# Tuning a minibinder against 6-carboxy-5,6,7,8-tetrahydropterin synthase

Our starting design was a 64-residue minibinder set against bacterial 6-carboxy-5,6,7,8-tetrahydropterin synthase. It sat with a long loop running along one target strand and its third helix lying across the neighboring surface. Every structure and binding outcome here was computed, and none was measured.

Target: MQIYKEFRFEAAHFLPSAPPGSPNSRVHGHSFRARIVIDGEPGPKTGYIFHFDELAAALADTEDALDHRMLNEIDGLEAPTLERIAMWIWNRLANRIPGLAQVEVHRDSCNEGCIYRGPAPETRLAAE

Starting design: DDDDDDDDEDFESDEEKKEYVRKYLAAHEKELEKKGIDTSGFSFDPLRNPRRFVRFIKWLLKRL

The predicted pose of the binder on its target:
Amino acid sequence: MQIYKEFRFEAAHFLPSAPPGSPNSRVHGHSFRARIVIDGEPGPKTGYIFHFDELAAALADTEDALDHRMLNEIDGLEAPTLERIAMWIWNRLANRIPGLAQVEVHRDSCNEGCIYRGPAPETRLAAE
Amino acid sequence: DDDDDDDDEDFESDEEKKEYVRKYLAAHEKELEKKGIDTSGFSFDPLRNPRRFVRFIKWLLKRL
């Protein structure tokens, strides 16, 4: 069973590896929508997978770190593609949110986004 | 929270919100481009507050 919460932020970026003179080589900004998905089973006493107030607090902290920022100036976001923004959000939240299943980062006005499900689970071959 | 709701009440449509942002970018295009900002590269989501987005652009302009 999955629950989710979203947050939104505006941030600026450029891609250092983009060809000089290309649109991505210069600073520009976007509205972003992030979705955080948690997988689990409702607690037998609580009825919740994860308390939405705690989820809201974790997302507010993450939003504050990204909103009204030059992403390139954030540690770990020096080359901030959608994929890297999603991974950065995952890494910030993974220690705080048991059952973190998915981070999505969208540019809805561009009809594009990234869906990140964390580090690929090792495909367990017959282990020793 | 309440401030975001109040800001949105001045706009009747998503197109009006987008136009507010576009007018600001056009009016300041030379100054933004001089700072290395690509005015054509911005994307605004009309579910967001357009005044807040313009404040973000103003912040960016002062920073660069």

The binder's loop made backbone hydrogen bonds to target V27, G29 and S31. From helix 3, F53, F56, W59 and L60 covered target E10 to A12 and H68 to M70, while R52 and R63 formed salt bridges. Each mutant was built from and compared with the parent, meaning the best design so far. All mutations are in the binder.

## 1. F56L

We begin in helix 3, where F56 lay against target E10, A11, A12, G29 and H68. After F56L, the binder showed a predicted gain in affinity, and this mutant became the parent.

Leucine kept E10, A11 and H68 but gave up A12 and G29. Target H68 also lost touch with binder W59 and gained a hydrogen bond to the backbone of binder R52. Perhaps the smaller side chain let the helix settle more comfortably.

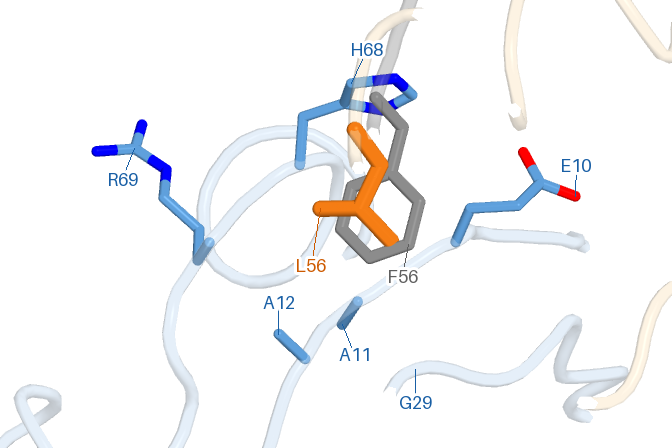
F56L beside target E10, A11, A12, G29 and H68, with the old side chain gray, the new one orange and target residues blue. Dashes in these pictures mark polar contacts in a single prediction; only those that persist from model to model count as bonds in the text.

## 2. D38A and R48H

In the loop, D38 touched target R26 and paired its backbone with V27, while R48 rested on target R8 and formed a salt bridge with E10. With both mutations, the binder appeared to bind more tightly in the model, so both were carried forward.

A38 added contact with target P23, although binder G36 lost its backbone bond to V27. H48 hydrogen-bonded to target E10 and the F32 backbone, and packed against R8, S31 and F32. A compact polar ring may suit these strands, but either mutation could have supplied the gain.

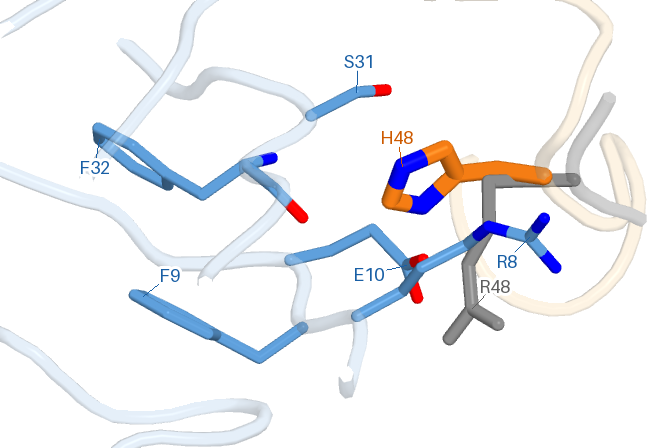
R48H among target R8, F9, E10, S31 and F32.

## 3. F42L

The loop's F42 lay over target H28 and G29. Versus the parent, F42L was predicted to bind far worse.

Leucine reached the same residues, yet binder I37 came off target V27, and binder H48 lost its bond to the F32 backbone. Glycine leaves the target's backbone exposed, and a flat ring resting there may have steadied the whole loop.

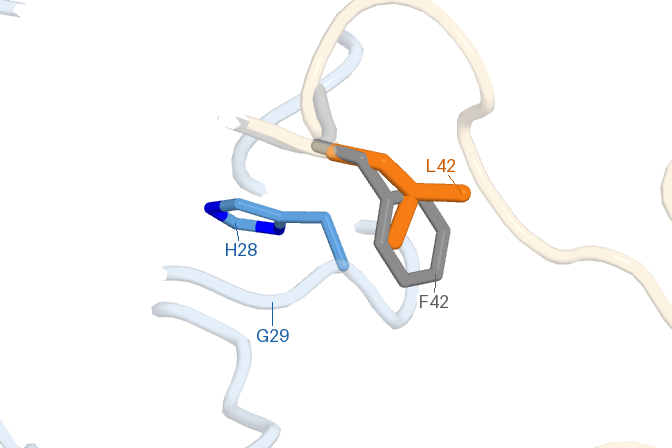
F42L over target H28 and G29.

## 4. S43G and L56F

S43 paired its backbone with target G29 and S31 and hydrogen-bonded to H30 and S109. L56 touched target E10, A11 and H68. The S43G/L56F variant probably bound worse, according to the prediction.

Glycine kept only the backbone pairing. Phenylalanine regained target A12 and G29, while binder R52 lost its backbone bond to H68. Since this undid the first mutation, we cannot tell how much the missing serine hydroxyl cost.

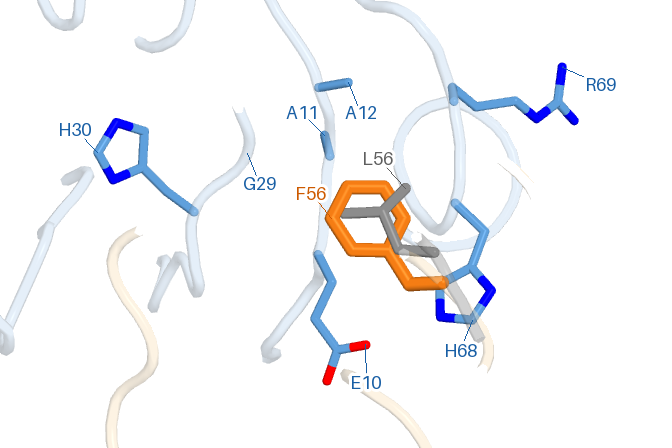
L56F near target E10, A11, A12, G29 and H68.

## 5. S43A and L47F

Here S43, with its bonds to target H30 and S109, changed along with L47, which only grazed target R8 and D108. After S43A and L47F, the binder showed a large predicted loss in affinity.

Alanine preserved the backbone pairing but dropped both side-chain bonds, and F47 settled against target R8. Losing the hydroxyl is a plausible cause, though the bulky new ring may have contributed.

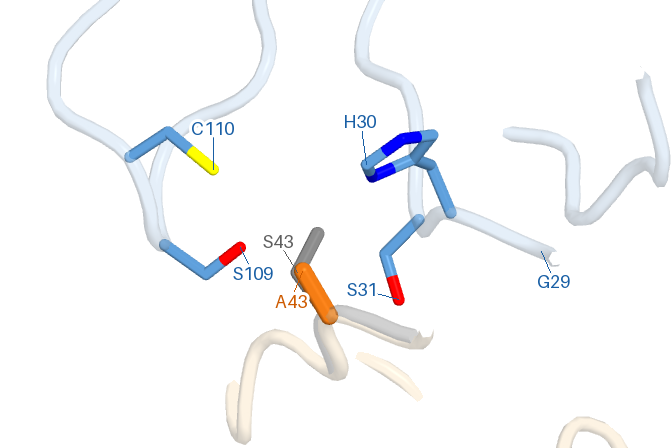
S43A beside target G29, H30, S31 and S109.

## 6. L47M

Now consider L47 alone, at the fringe of target R8 and D108. With L47M, the modelled binder appeared to bind about as tightly, and the parent stayed.

Methionine merely brushed R8. Exchanging one loosely engaged hydrophobic side chain for another apparently mattered little.

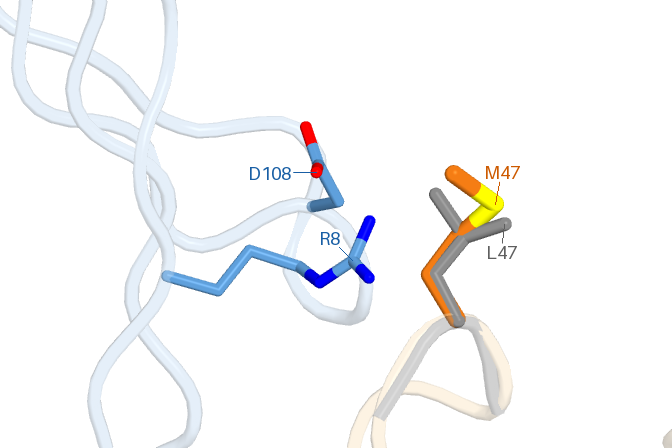
L47M near target R8 and D108.

## 7. H48Y

H48 nestled among target R8, E10, S31 and F32, hydrogen-bonding to E10 and the F32 backbone. Versus the parent, H48Y was computed to bind worse.

Tyrosine retained the packing and the F32 bond but lost the bond to E10, and binder R52 slipped off target H68. Binder G36 recovered its bond to V27, evidently without making up the difference. Histidine's shorter ring seems better placed to satisfy both polar partners.

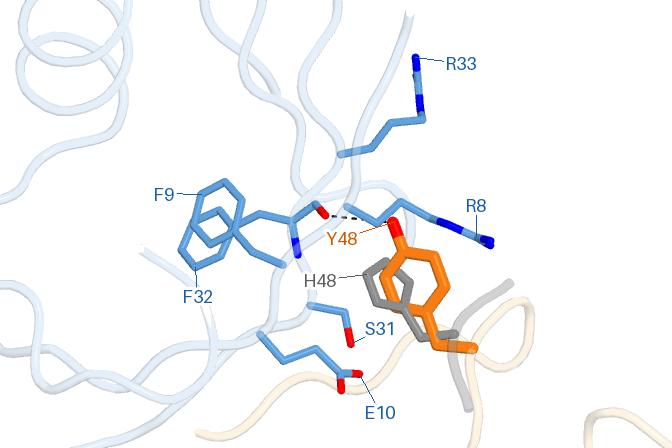
H48Y among target R8, E10, S31 and F32.

## 8. L47I and F53H

L47 skimmed target R8 and D108, while F53 in helix 3 covered target E10, G29 and H30. The L47I/F53H variant was predicted to bind worse.

I47 packed against R8, and H53 hydrogen-bonded to E10 and S31 but left G29. Meanwhile, binder R52 lost its salt bridge to E10, and binder H48 its bond to the F32 backbone. The new polar ring may have disrupted its neighbors' interactions, although it was not tested alone.

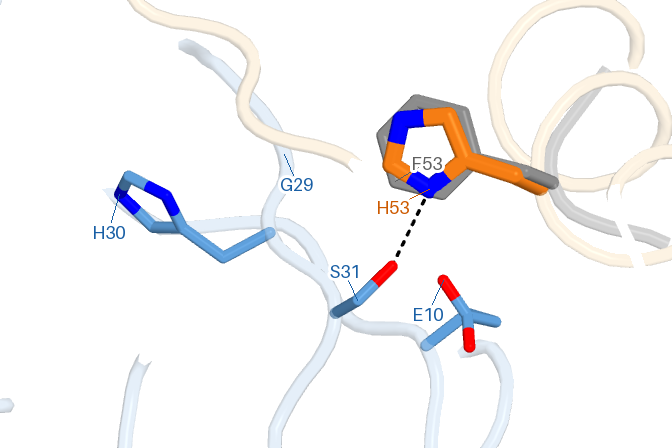
F53H against target E10, G29, H30 and S31.

## 9. I37V and A38N

I37 leaned on target V27, and A38 touched target P23 and R26 while pairing its backbone with V27. After I37V and A38N, predicted affinity stayed roughly level with the parent's, and neither was kept.

Valine still reached V27 and gained a backbone bond to R26. Asparagine hydrogen-bonded to R26 and the P23 backbone, but binder L64 left V27. The extra bonds may have done little more than replace bonds to water.

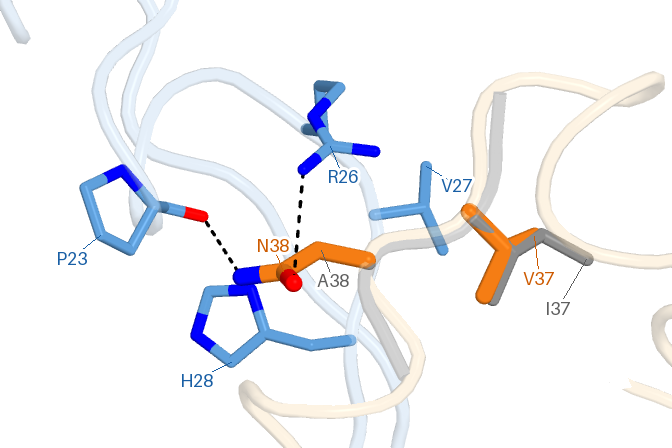
I37V and A38N beside target P23, R26, V27 and H28.

## 10. F42L and F53A

F42 covered target H28 and G29, and F53 covered target E10, G29 and H30. With F42L and F53A, the binder appeared to bind far less tightly in the prediction.

Leucine held its local contacts, but alanine scarcely reached E10, and binder H48 lost its hold on E10 and S31. F42L had caused a large drop by itself, so this says little about F53A.

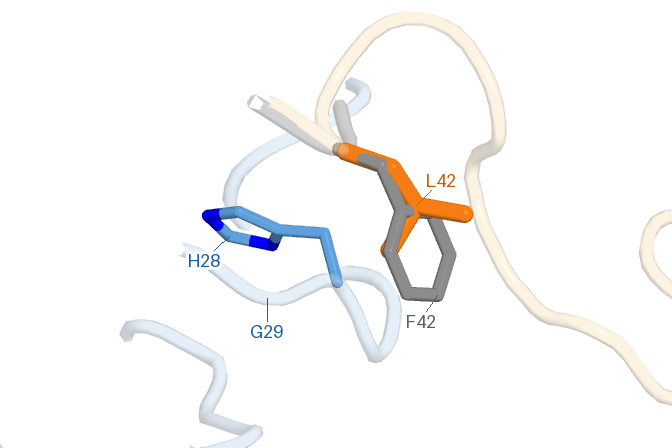
F42L next to target H28 and G29.

## 11. F42Y and F44L

This mutant changed F42, on target H28 and G29, together with F44, which lightly touched target S31 and S109. Versus the parent, F42Y/F44L was expected to bind far worse.

The model could not place this binder reliably, leaving no contacts to interpret. Tyrosine's hydroxyl might have fitted poorly, or F44 might have supported the loop's shape.

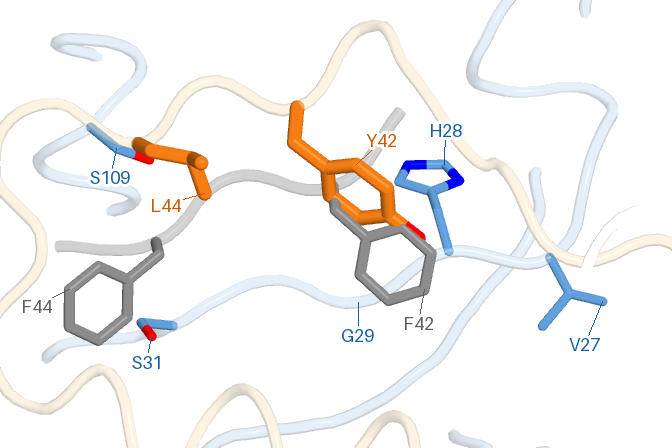
F42Y and F44L with target V27, H28, G29, S31 and S109.

## 12. G41A and L47K

G41 made only glancing contact with target P23 and H28 to H30, as did L47 with target R8 and D108. The G41A/L47K variant probably bound better, by the prediction, and became the parent.

Alanine's methyl group packed against P23 and H28, and may also have stiffened the loop. K47 lay against target R8, despite bringing positive charges together. That makes alanine the easier explanation, but the two mutations were never separated.

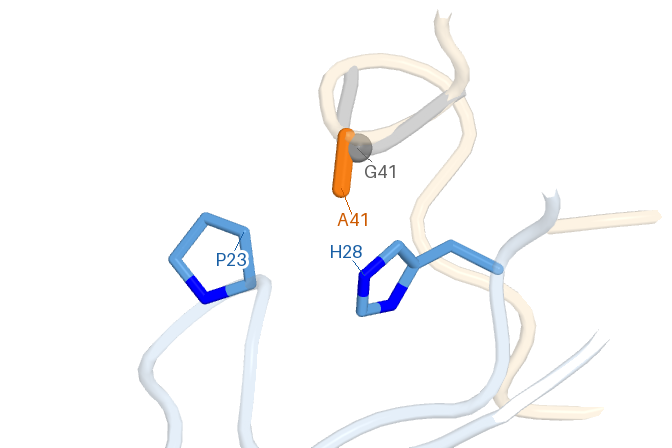
G41A against target P23 and H28.

## 13. D2E and W59M

D2, in the acidic tail, had no lasting contact with the target, while W59 rested on target R69 and M70. After D2E and W59M, the binder showed about the same predicted affinity, and the parent remained.

E2 stayed unengaged, and M59 touched target H68 instead. A flexible hydrophobic side chain could apparently stand in for the large ring.

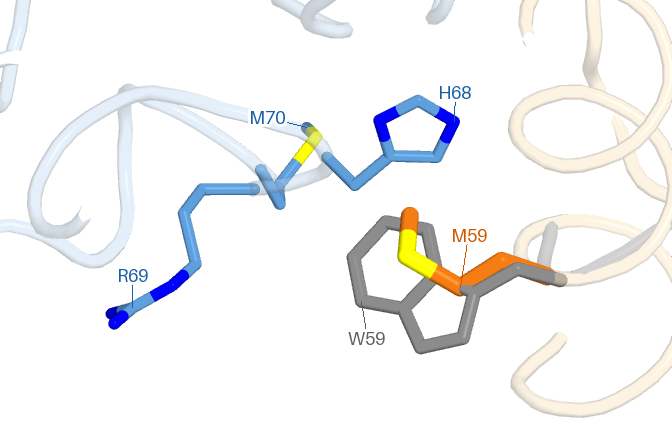
W59M beside target H68, R69 and M70.

## 14. S40E

The loop's S40 just brushed target P23. With S40E, the binder appeared to bind about as tightly in the model, so we stayed with serine.

Glutamate packed against P23 and formed a salt bridge with target R26. That arginine already had a partner in binder E33, and another may have added too little to repay the cost of shedding water.

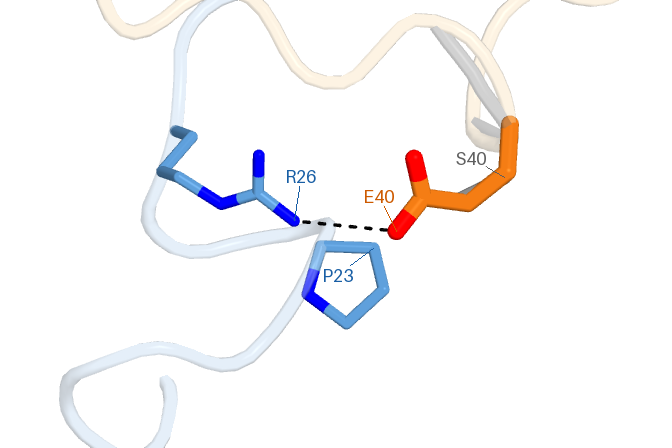
S40E near target P23 and R26.

## 15. E33R and S43E

E33, in helix 2, formed a salt bridge with target R26, and S43 hydrogen-bonded to target H30 and S109. Versus the parent, E33R/S43E was predicted to bind far worse.

R33 found no stable partner. E43 kept the backbone pairing and the H30 bond and touched target C110, but lost S109. Either the broken salt bridge or a larger, charged residue in the serine's place could explain the drop.

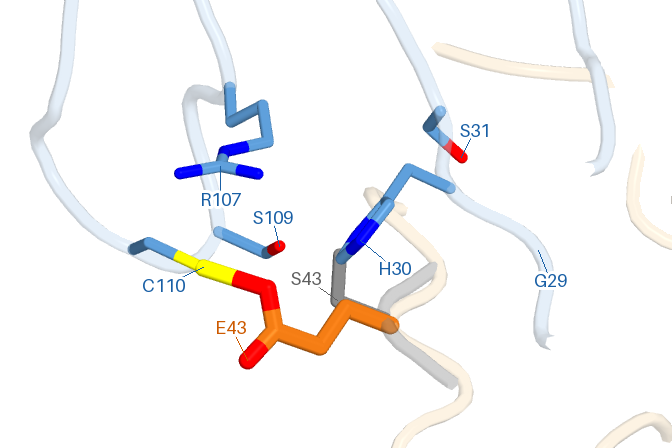
S43E among target G29, H30, S31, S109 and C110.

## 16. D4E and W59M

D4 was another tail residue without a steady target contact, and W59 lay on target R69 and M70. The D4E/W59M variant probably bound about equally, as modelled, and was not kept.

E4 found no partner, and methionine again shifted to target H68, reinforcing the impression that position 59 tolerated this exchange.

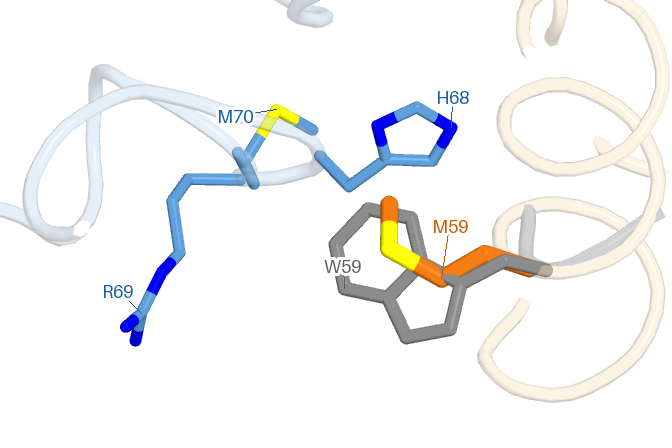
W59M with target H68, R69 and M70.

## What this target wants

The best design was mutant 12, carrying D38A, G41A, L47K, R48H and F56L. It had a confidently modelled interface and was predicted to bind far better than the start.

Final design: DDDDDDDDEDFESDEEKKEYVRKYLAAHEKELEKKGIATSAFSFDPKHNPRRFVRLIKWLLKRL

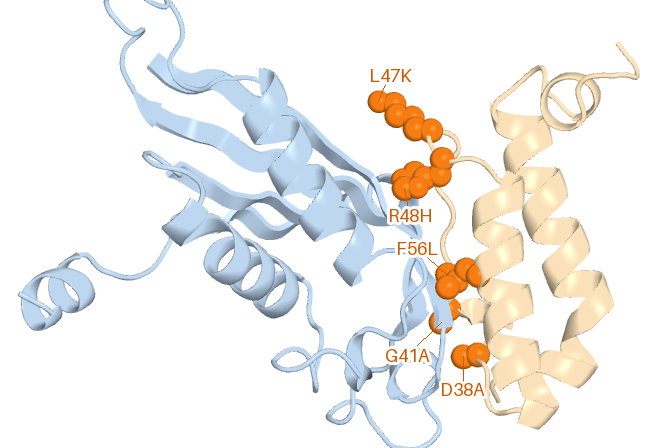
The final complex, with the target pale blue, the binder pale orange and side chains that differ from the start as orange spheres.

The predictions favored a loop paired with the backbone of target V27, G29 and S31, with phenylalanine at binder position 42 over H28 and G29. They preferred histidine to tyrosine at 48, bonding to target E10 and F32, and leucine to phenylalanine at 56.

From paired mutations, and so less certainly, they favored serine at 43 for target H30 and S109, phenylalanine at 53, and alanines at 38 and 41 near target P23. The salt bridges from binder E33, R52 and R63 and the hydrophobic packing of L60 and L64 remained in the best design, though none was tested alone. Positions 47 and 59 accepted methionine.

The predictions argued against replacing F42 with leucine, giving up the S43 hydroxyl, or trading H48's bond to target E10 for a bigger ring. Extra polar contacts around target R26 brought no predicted benefit, so a new hydrogen bond or salt bridge should not be assumed to help.